Interface mutations in a nanobody against the Sarcoptes scabiei MSS4-like protein

The nanobody covered a surface of the Sarcoptes scabiei guanine nucleotide exchange factor MSS4-like protein made up of a short helix, an exposed strand edge and nearby acidic loops. All structures and effects on binding described here were computed, and none was measured experimentally.

Target sequence: MAEPEEICEDPPLKFEVNDAGKNAINVYCKIPGCKSLVFLADCALLEQYERVLPIDKTETLVKRFWRIDNMYQFENVSFTQEADTKDGKIKYLACCDCEYGPIGFQDLDTKICYVACDRVCYADCSSR

Starting nanobody sequence: QVQLVESGGGLVQPGGSLRLSCAASGSDLSINDTGWYRQAPGKQRELVAHIFSFGDTDYADSVKGRFTISRDNAKNTVYLQMNSLKPEDTAVYYCNENKPKSPGRYVIRKDGGDSWGQGTQVTVSS

Backbone model:
């Protein structure tokens, strides 16, 4: 009975990836009224695995990430200072316009960036 | 008001080295993020290297291990040391100051921040 189209906003998988497994549409800041474009369509691979992402001094399990191998593929993003975590050294990611975050992290060993699928918006949110 | 002046470009053979300088007046590069960008003919400008206000650095994959960005606070100058140069490094190199909204953060904005230099040409001829 549970349909695979579950969680259309809580990481909806089906309509947000293209044939290459990348985001099918542009990705924006989640904050209503913020127009910050984080990355364009066809930029990030969907990675489905469970990874702890600290937020508000609480470790939170995140199940899906947009993977970006080259930080220069971002249109707009902000980095925090380096943080030591149990999984290695990282830099947290945030919106560069409104500072909402963390929306993800960059692994400092690989330089690969991961954006939590449930911490971004999948449509132009200018009308929200 | 803010002026950024790039220098140090030139013609160099593949495998050679150049050191670019970005001297600033009207702004303090020790407290703002600075990036080197490049634009090859017919291509869009791209970020090459970034030095954050905290001193951390980051690089485009295409130059990692070959280029080093650094800052001399006494001279208010940011440098780009370019080693093992390749023909695909041929471009006009621009210095850009990028100011984050909050202290202690730094940003990537694809088009760069408000302040740009005039650029310096680097040509790597095989």
């Amino acid at each position: 009975m549970a349909e695979p189209e579950e969680i259309c906003e809580d990481p909806p998988l089906k309509f947000e990836v293209n044939d290459a497994g990348k985001n099918a549409i542009n990705v924006y800041c989640k904050i209503p009224g913020c127009k910050s474009l984080v990355f364009l369509a066809d930029c990030a691979l969907l990675e489905q695995y469970e990874r702890v992402l600290p937020i508000d001094k609480t470790e939170t399990l995140v199940k899906r990430f947009w993977r970006i191998d080259n930080m220069y593929q971002f249109e707009n993003v902000s980095f925090t200072q380096e943080a030591d975590t149990k999984d290695g050294k990282i830099k947290y990611l945030a919106c560069c316009d409104c500072e909402y975050g963390p929306i993800g992290f960059q692994d400092l060993d690989t330089k690969i960036c991961y954006v939590a699928c449930d911490r971004v918006c999948y449509a132009d949110c200018s009308s929200r | 008001q803010v002026q950024l002046v790039e220098s140090g470009g030139g013609l160099v053979q593949p495998g050679g080295s150049l050191r670019l300088s970005c001297a600033a007046s009207g702004s303090d590069l020790s407290i703002n993020d600075t990036g080197w960008y490049r634009q090859a003919p017919g291509k869009q400008r791209e970020l090459v290297a970034h030095i954050f206000s905290f001193g951390d650095t980051d690089y485009a994959d295409s130059v990692k291990g070959r280029f080093t960005i650094s800052r001399d606070n006494a001279k208010n100058t940011v440098y780009l040391q370019m080693n093992s140069l390749k023909p695909e490094d041929t471009a006009v190199y621009y210095c850009n100051e990028n100011k984050p909204k909050s202290p202690g953060r730094y940003v990537i904005r694809k088009d760069g921040g408000d302040s740009w230099g005039q650029g310096t040409q680097v040509t790597v001829s095989s």

Residues are numbered sequentially along each chain, without an antibody numbering scheme. In the starting model, the binder's third complementarity-determining region (CDR3) ran along the strand edge, where its Tyr106, Ile108 and Lys110 paired backbone to backbone with target Phe79, Val77 and Glu75, respectively. Binder Arg109 and Lys110 formed salt bridges with target Asp97 and Glu75, while CDR2 and the framework met the target helix at Met71 and Tyr72. Each variant was made from, and compared with, the best design so far, termed the reference.

1. F52H, in CDR2, improved predicted binding and was carried forward. Neither phenylalanine nor histidine made a persistent contact with the target here. Binder Ile108 gained packing against target Tyr72, so the benefit may have been indirect, but the contacts at the mutated position did not explain it.

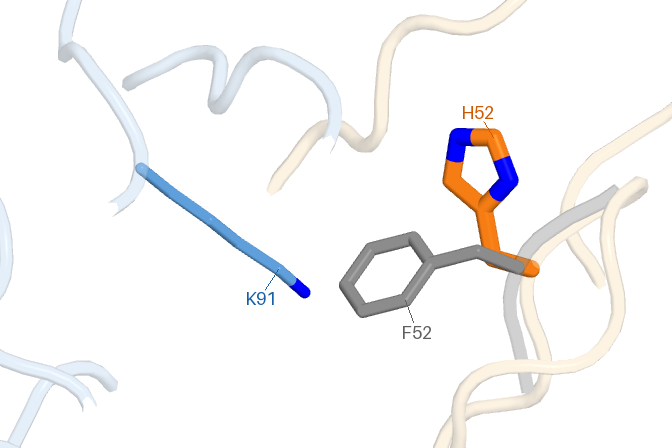
F52H is shown near target Lys91, with the old side chain in gray, the new one in orange and the target in blue. Throughout, dashed lines are the polar contacts of just the one model drawn; a bond that most other predictions lack is treated as absent in the text.

2. The CDR3 mutations V107K and I108P greatly reduced predicted binding and were discarded. Binder Val107 had rested on target Ser78 and Cys96, and binder Ile108 on target Tyr72 and Val77. The variant could not be placed reliably on the target. Proline lacks the amide hydrogen used in strand pairing and may have disrupted the pairing with Val77, although its effect was not separated from that of the lysine.

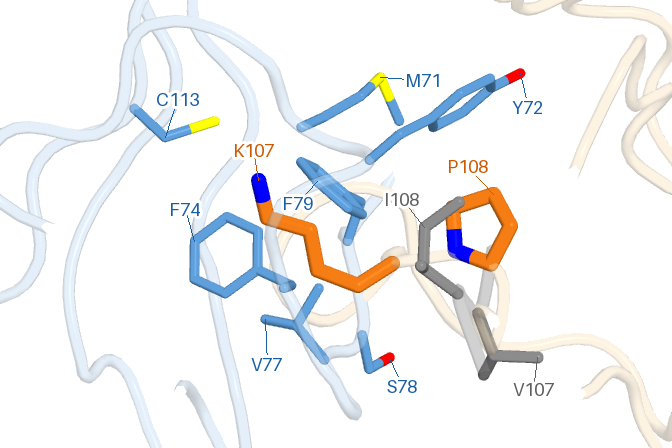
V107K and I108P are laid onto the earlier design's pose, beside target Tyr72, Val77, Ser78 and Phe79.

3. With Y106W and R109G in CDR3, the nanobody was predicted to bind far worse, and the reference stood. Binder Tyr106 had lain against target Met71 and Phe79, while binder Arg109 had engaged target Cys96 and Asp97. No dependable binding geometry emerged for the variant. Glycine cannot form the salt bridge to Asp97, and tryptophan may have fitted poorly, so either mutation could have contributed.

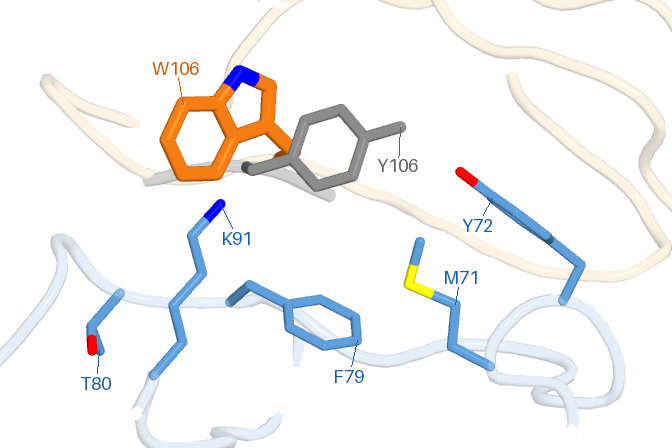
Y106W is shown with target Met71, Phe79 and Lys91.

4. D58F in CDR2 and I108W in CDR3 were together predicted to boost binding greatly, and both entered the reference. Binder Trp108 kept the isoleucine's contacts with target Tyr72 and Val77, added packing against Met71 and Phe74, and hydrogen-bonded to the Phe74 backbone. An indole suits such a site because it offers both a broad nonpolar face and a hydrogen-bond donor. Binder Phe58 lay against target Tyr72, replacing the aspartate's Met71 contact and backbone hydrogen bond to Tyr72. That tyrosine also gained a hydrogen bond with binder His52 and lost its packing against the framework. The gain could not be apportioned between the mutations.

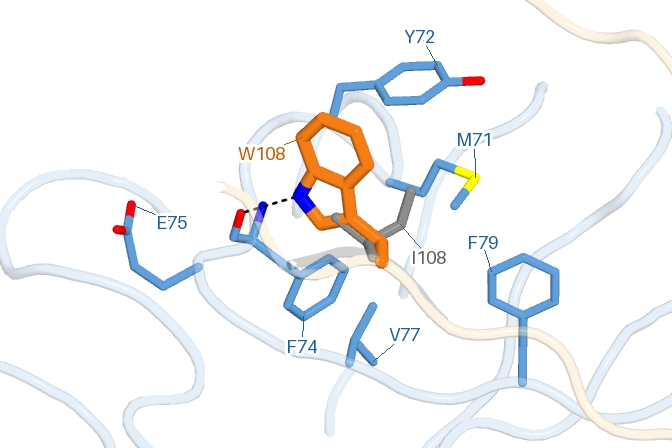
I108W is shown among target Met71, Tyr72, Phe74 and Val77.

5. S102F, in CDR3, underperformed in silico, leaving the reference as it was. Binder Ser102 had hydrogen-bonded to target Glu99 through both backbone and side chain, whereas phenylalanine only leaned against it. Trading polar partners of a carboxylate for a nonpolar ring was probably unfavorable, even though binder Arg105 gained a salt bridge to that glutamate and a contact with target Thr80.

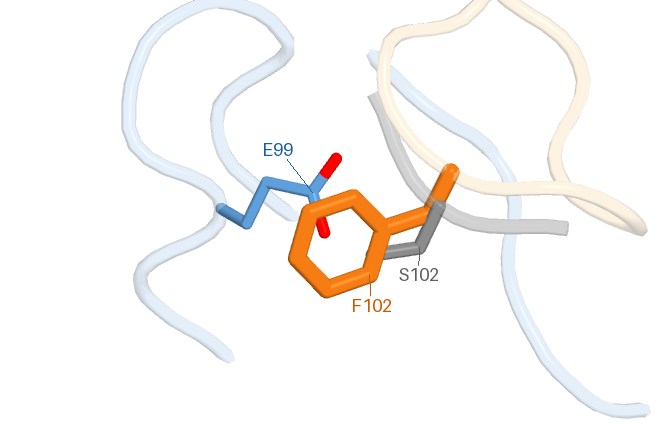
S102F is shown beside target Glu99.

6. D56M in CDR2, combined with G104K in CDR3, reduced predicted binding and was not kept. Binder Asp56 had only grazed target Tyr72, and methionine found no lasting partner. Binder Lys104, like the glycine before it, made only marginal contact around target Gln81. Target Tyr72 switched its hydrogen bond from binder His52 to His50, but the contacts offered no clear cause for the loss.

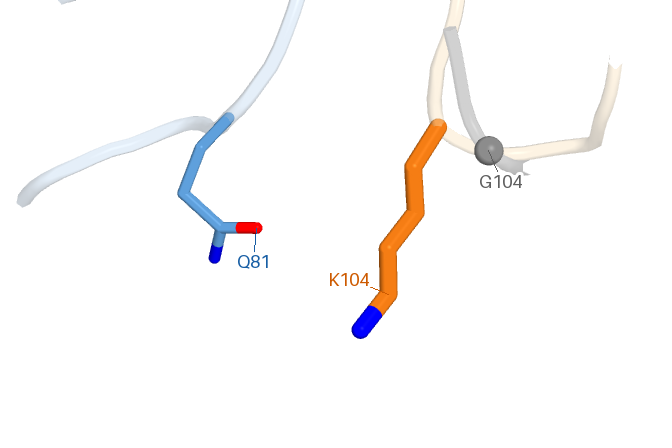
G104K is shown near target Gln81.

7. The CDR3 variant carrying S102F and R105G outperformed the reference in silico and replaced it. Binder Phe102 gave up the serine's hydrogen bonds but now lay across target Ser78, Thr80, Ala94 and Glu99. Binder Gly105 lost the arginine's contact with Glu99 and only skimmed the target. New hydrogen bonds joined the binder Gly104 backbone to target Lys91, and binder Asp56 to target Tyr72. Since S102F alone had been unfavorable, glycine probably supplied room or flexibility for the ring to settle, although R105G was not tested alone.

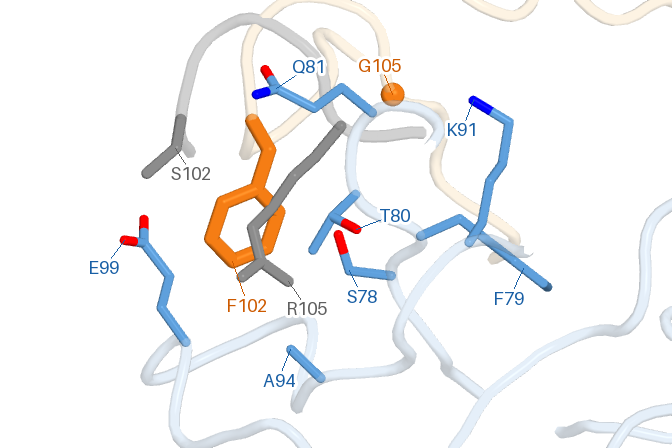
S102F and R105G are shown with target Ser78, Thr80, Lys91, Ala94 and Glu99, with the old binder laid onto the new pose.

8. D56Y and F58E, both in CDR2, were predicted to diminish binding sharply and were dropped. Binder Tyr56 lost the aspartate's hydrogen bond to target Tyr72. Binder Glu58 still touched that tyrosine, but put a charged group in place of an aromatic partner. Either change could have been costly, and a new hydrogen bond from binder Arg109 to target Asn76 evidently did not compensate.

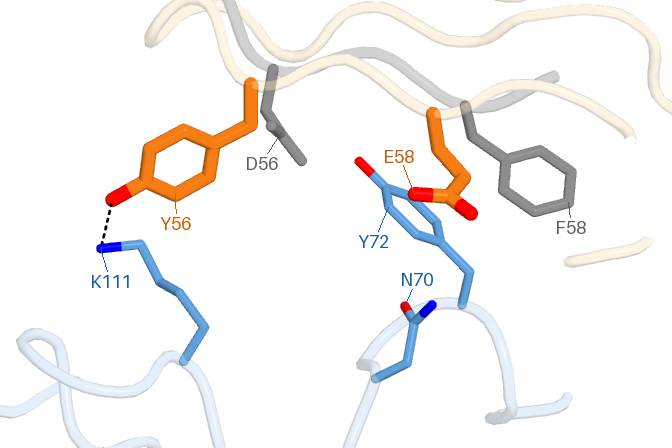
D56Y and F58E are shown with target Asn70, Tyr72 and Lys111.

9. The CDR2 variant F54L was predicted to bind better and became the reference. Binder Phe54 had no stable target contact by this stage, and leucine merely brushed target Lys91. Binder His52 lost its contacts with target Tyr72, and binder Lys101 its contact with target Cys96. These changes did not account for the improvement.

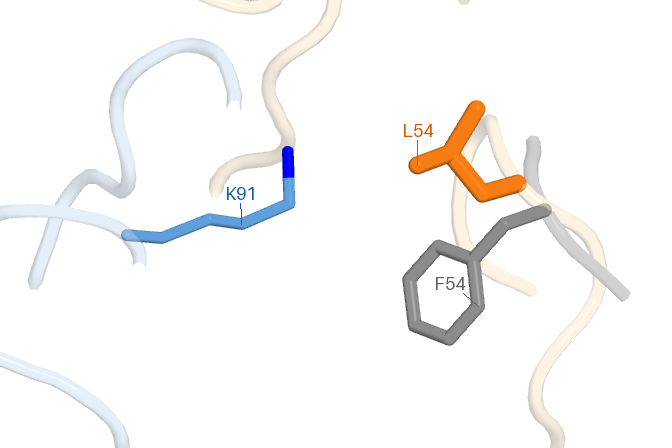
F54L is shown near target Lys91.

10. When Y106M and R109Y were introduced into CDR3, predicted binding was reduced, and neither was retained. Binder Met106 preserved the contacts with target Met71 and Phe79, but not the tyrosine's packing against target Lys91 or its hydrogen bond to target Gln106. Binder Tyr109 still held target Cys96 and reached Asn76, but lacked the salt bridge to Asp97. The missing polar interactions were a plausible cause, with neither position singled out.

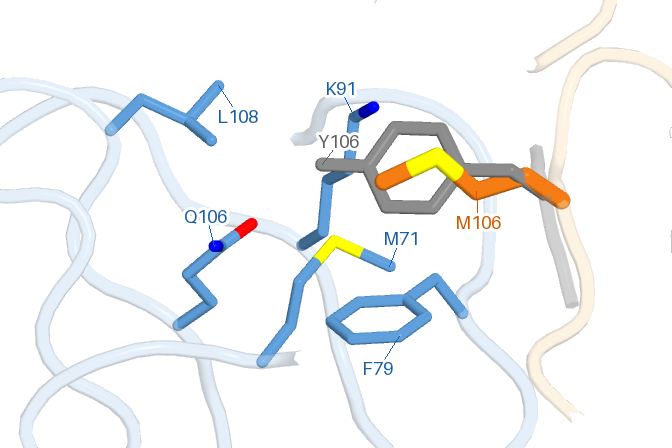
Y106M is shown with target Met71, Phe79, Lys91 and Gln106.

11. W108S, in CDR3, was predicted to diminish binding, so tryptophan stayed. Serine maintained the backbone pairing with target Val77, touched Met71 and hydrogen-bonded to its backbone. However, it lost the packing against target Tyr72, Phe74 and Val77, along with the hydrogen bond to Phe74. This single mutation suggested that filling the hydrophobic site mattered over and above strand pairing.

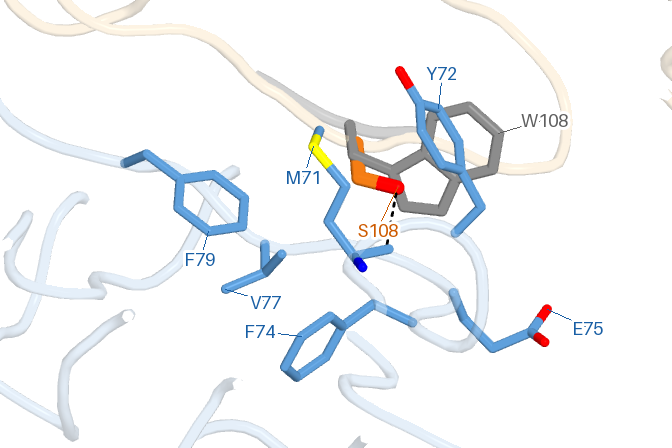
W108S is shown among target Met71, Tyr72, Phe74 and Val77.

12. F102Y, in CDR3, left predicted binding essentially unchanged, and the reference kept phenylalanine. Both rings sat against target Thr80 and Ala94. The added hydroxyl found no hydrogen-bond partner on the target, consistent with the ring supplying the useful contact.

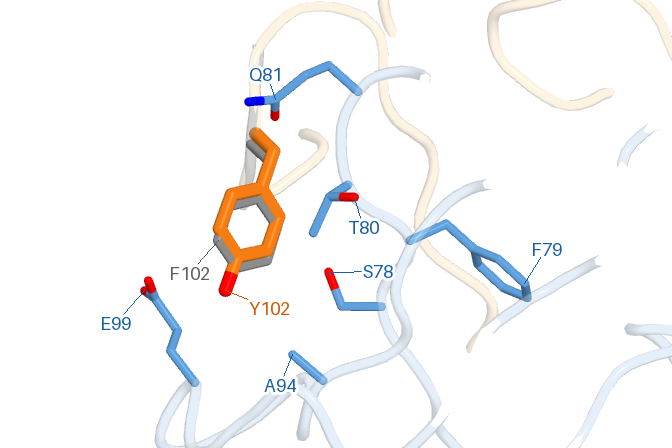
F102Y is shown with target Thr80, Ala94 and Glu99.

13. The pairing of T57S in CDR2 with G105S in CDR3 underperformed severely in silico and was set aside. Both positions made only glancing contact before and after. Elsewhere, binder Phe102 lost its contact with target Ala94, and binder Asp56 and Tyr106 lost their hydrogen bonds to target Tyr72 and Gln106, respectively. A side chain at binder position 105 may have disturbed a loop shape that glycine allowed, although T57S could also have contributed.

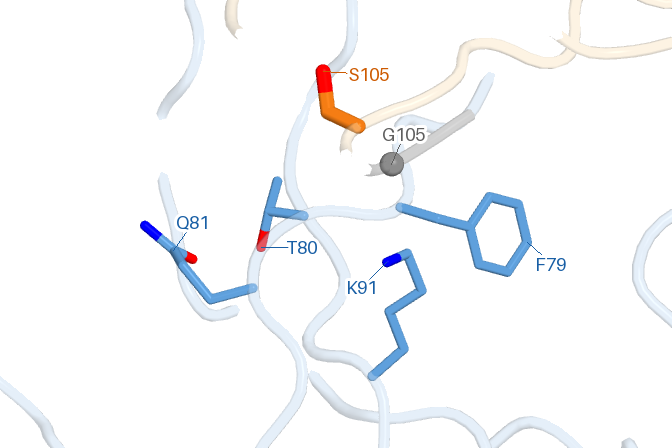
G105S is shown with target Phe79, Thr80, Gln81 and Lys91.

14. D56F, in CDR2, greatly reduced predicted binding and was not adopted. The aspartate's hydrogen bond to target Tyr72 disappeared, and the phenyl ring lay against target Lys111 instead. With no other contact changes, the result suggested that a small hydrogen-bond acceptor suited this spot, near a tyrosine and a lysine, much better than a bulky nonpolar group.

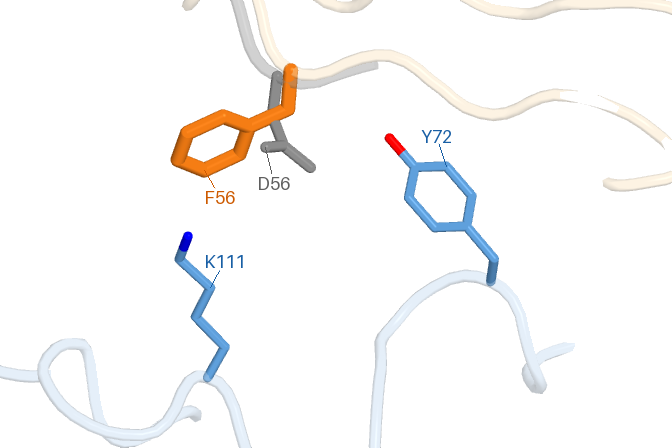
D56F is shown with target Tyr72 and Lys111.

15. A variant with F58Y in CDR2 and Y106W in CDR3 was predicted to bind worse, and the reference was retained. Binder Tyr58 met target Tyr72 as phenylalanine had. Binder Trp106 stayed against target Met71 and Phe79 but lost the contacts with target Lys91 and Gln106. The hydrogen bonds made by binder Asp56 and Gly104 also disappeared. The indole may have been unable to reproduce the tyrosine's fit, but its effect was not isolated.

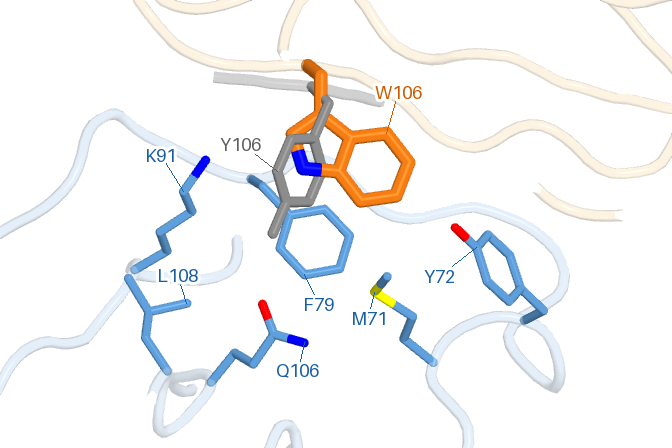
Y106W is shown among target Met71, Phe79, Lys91 and Gln106.

16. G104Y and Y106H, both in CDR3, reduced predicted binding and were discarded. Binder Tyr104 lacked the glycine's backbone hydrogen bond to target Lys91 and scarcely reached Thr80 and Gln81. Binder His106 kept its hold on target Phe79 and hydrogen-bonded to Lys91, but no longer engaged target Met71 or Gln106. The shorter ring, the loss of a flexible glycine, or both may have been responsible.

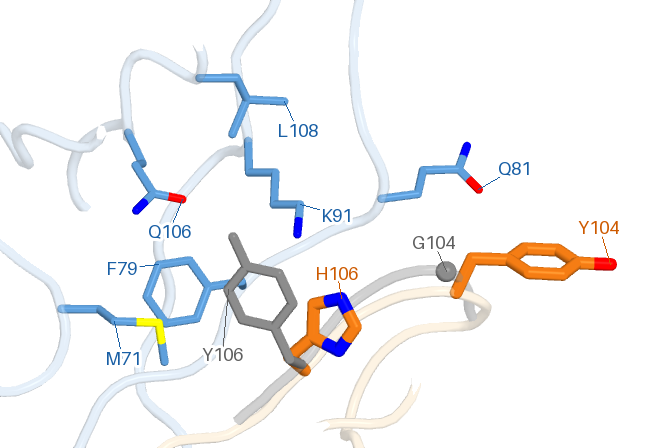
G104Y and Y106H are shown with target Met71, Phe79, Gln81, Lys91 and Gln106.

17. H52F in CDR2 and V107F in CDR3 were predicted to diminish binding greatly, and neither was carried forward. Binder Phe52 added a contact with target Tyr72 to the histidine's contact with Met71, while binder position 107 shifted from target Ser78 to Cys96. Binder Asp56 lost its hydrogen bond to target Tyr72, and binder Tyr106 disengaged from target Met71 and Gln106. The added bulk may have displaced these neighbors, outweighing gains such as a salt bridge between binder Lys101 and target Glu99.

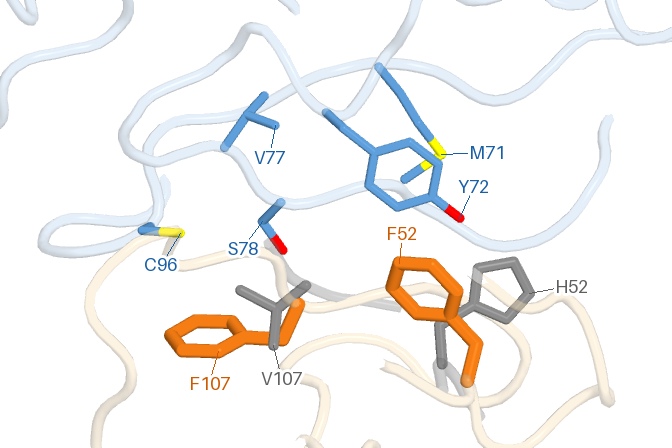
H52F and V107F are shown with target Met71, Tyr72, Ser78 and Cys96.

18. With D111N in CDR3, predicted binding was about the same, and aspartate remained in the reference. Binder Asp111 had sat close to the similarly charged target Glu75, which asparagine touched only lightly. Removing the charge brought no evident benefit, suggesting that any repulsion there was minor.

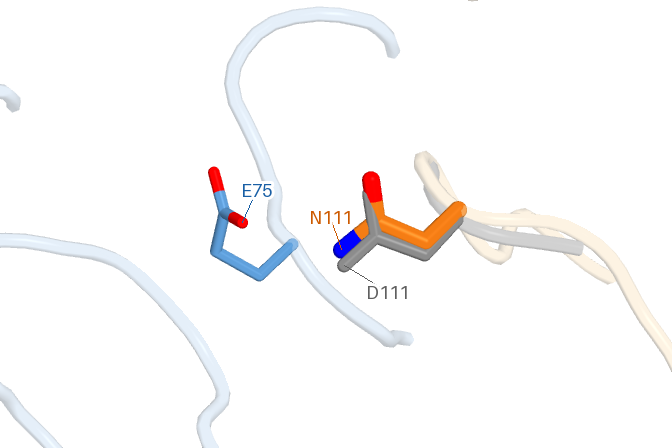
D111N is shown beside target Glu75.

The best design overall was variant 9, which carried F52H, F54L, D58F, S102F, R105G and I108W. It was predicted to bind far better than the starting nanobody, and its interface was modelled with confidence.

Final nanobody sequence: QVQLVESGGGLVQPGGSLRLSCAASGSDLSINDTGWYRQAPGKQRELVAHIHSLGDTFYADSVKGRFTISRDNAKNTVYLQMNSLKPEDTAVYYCNENKPKFPGGYVWRKDGGDSWGQGTQVTVSS

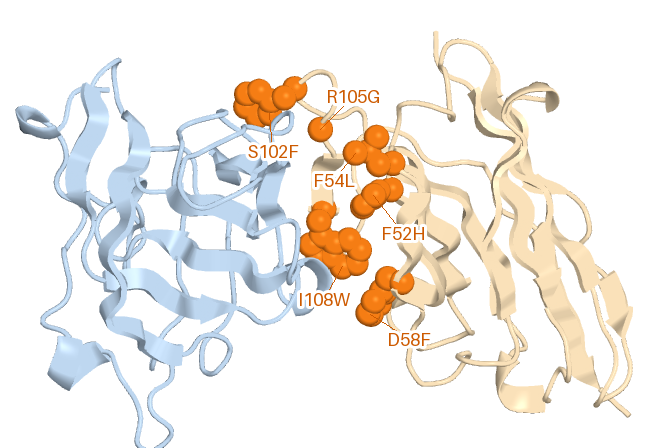
The whole final complex is shown with the target in pale blue, the binder in pale orange and the side chains that differ from the start as orange spheres.

Taken together, the predictions favored a CDR3 whose backbone paired with target Glu75, Val77 and Phe79 and whose aromatic side chains filled the adjoining surface. Tryptophan at binder position 108 suited the site formed by target Met71, Tyr72, Phe74 and Val77, while tyrosine at binder position 106 spanned target Met71, Phe79, Lys91 and Gln106. Phenylalanine or tyrosine at binder position 102 covered target Thr80 and Ala94 when accompanied by binder Gly105. Basic side chains at binder positions 109 and 110 complemented target Asp97 and Glu75, although neither was tested in isolation. In CDR2, the favored arrangement met target Tyr72 with a hydrogen-bonding aspartate at position 56 and a phenyl ring at 58. Binder His52 and Leu54 were also preferred, for reasons the contacts left unclear.

The predictions most directly disfavored a bulky nonpolar residue at binder position 56, a small polar one at 108, and phenylalanine at 102 while Arg105 remained. On the less certain evidence of paired mutations, they also argued against placing proline in the paired strand, replacing binder Tyr106 or Arg109, and adding side chains at binder Gly104 or Gly105.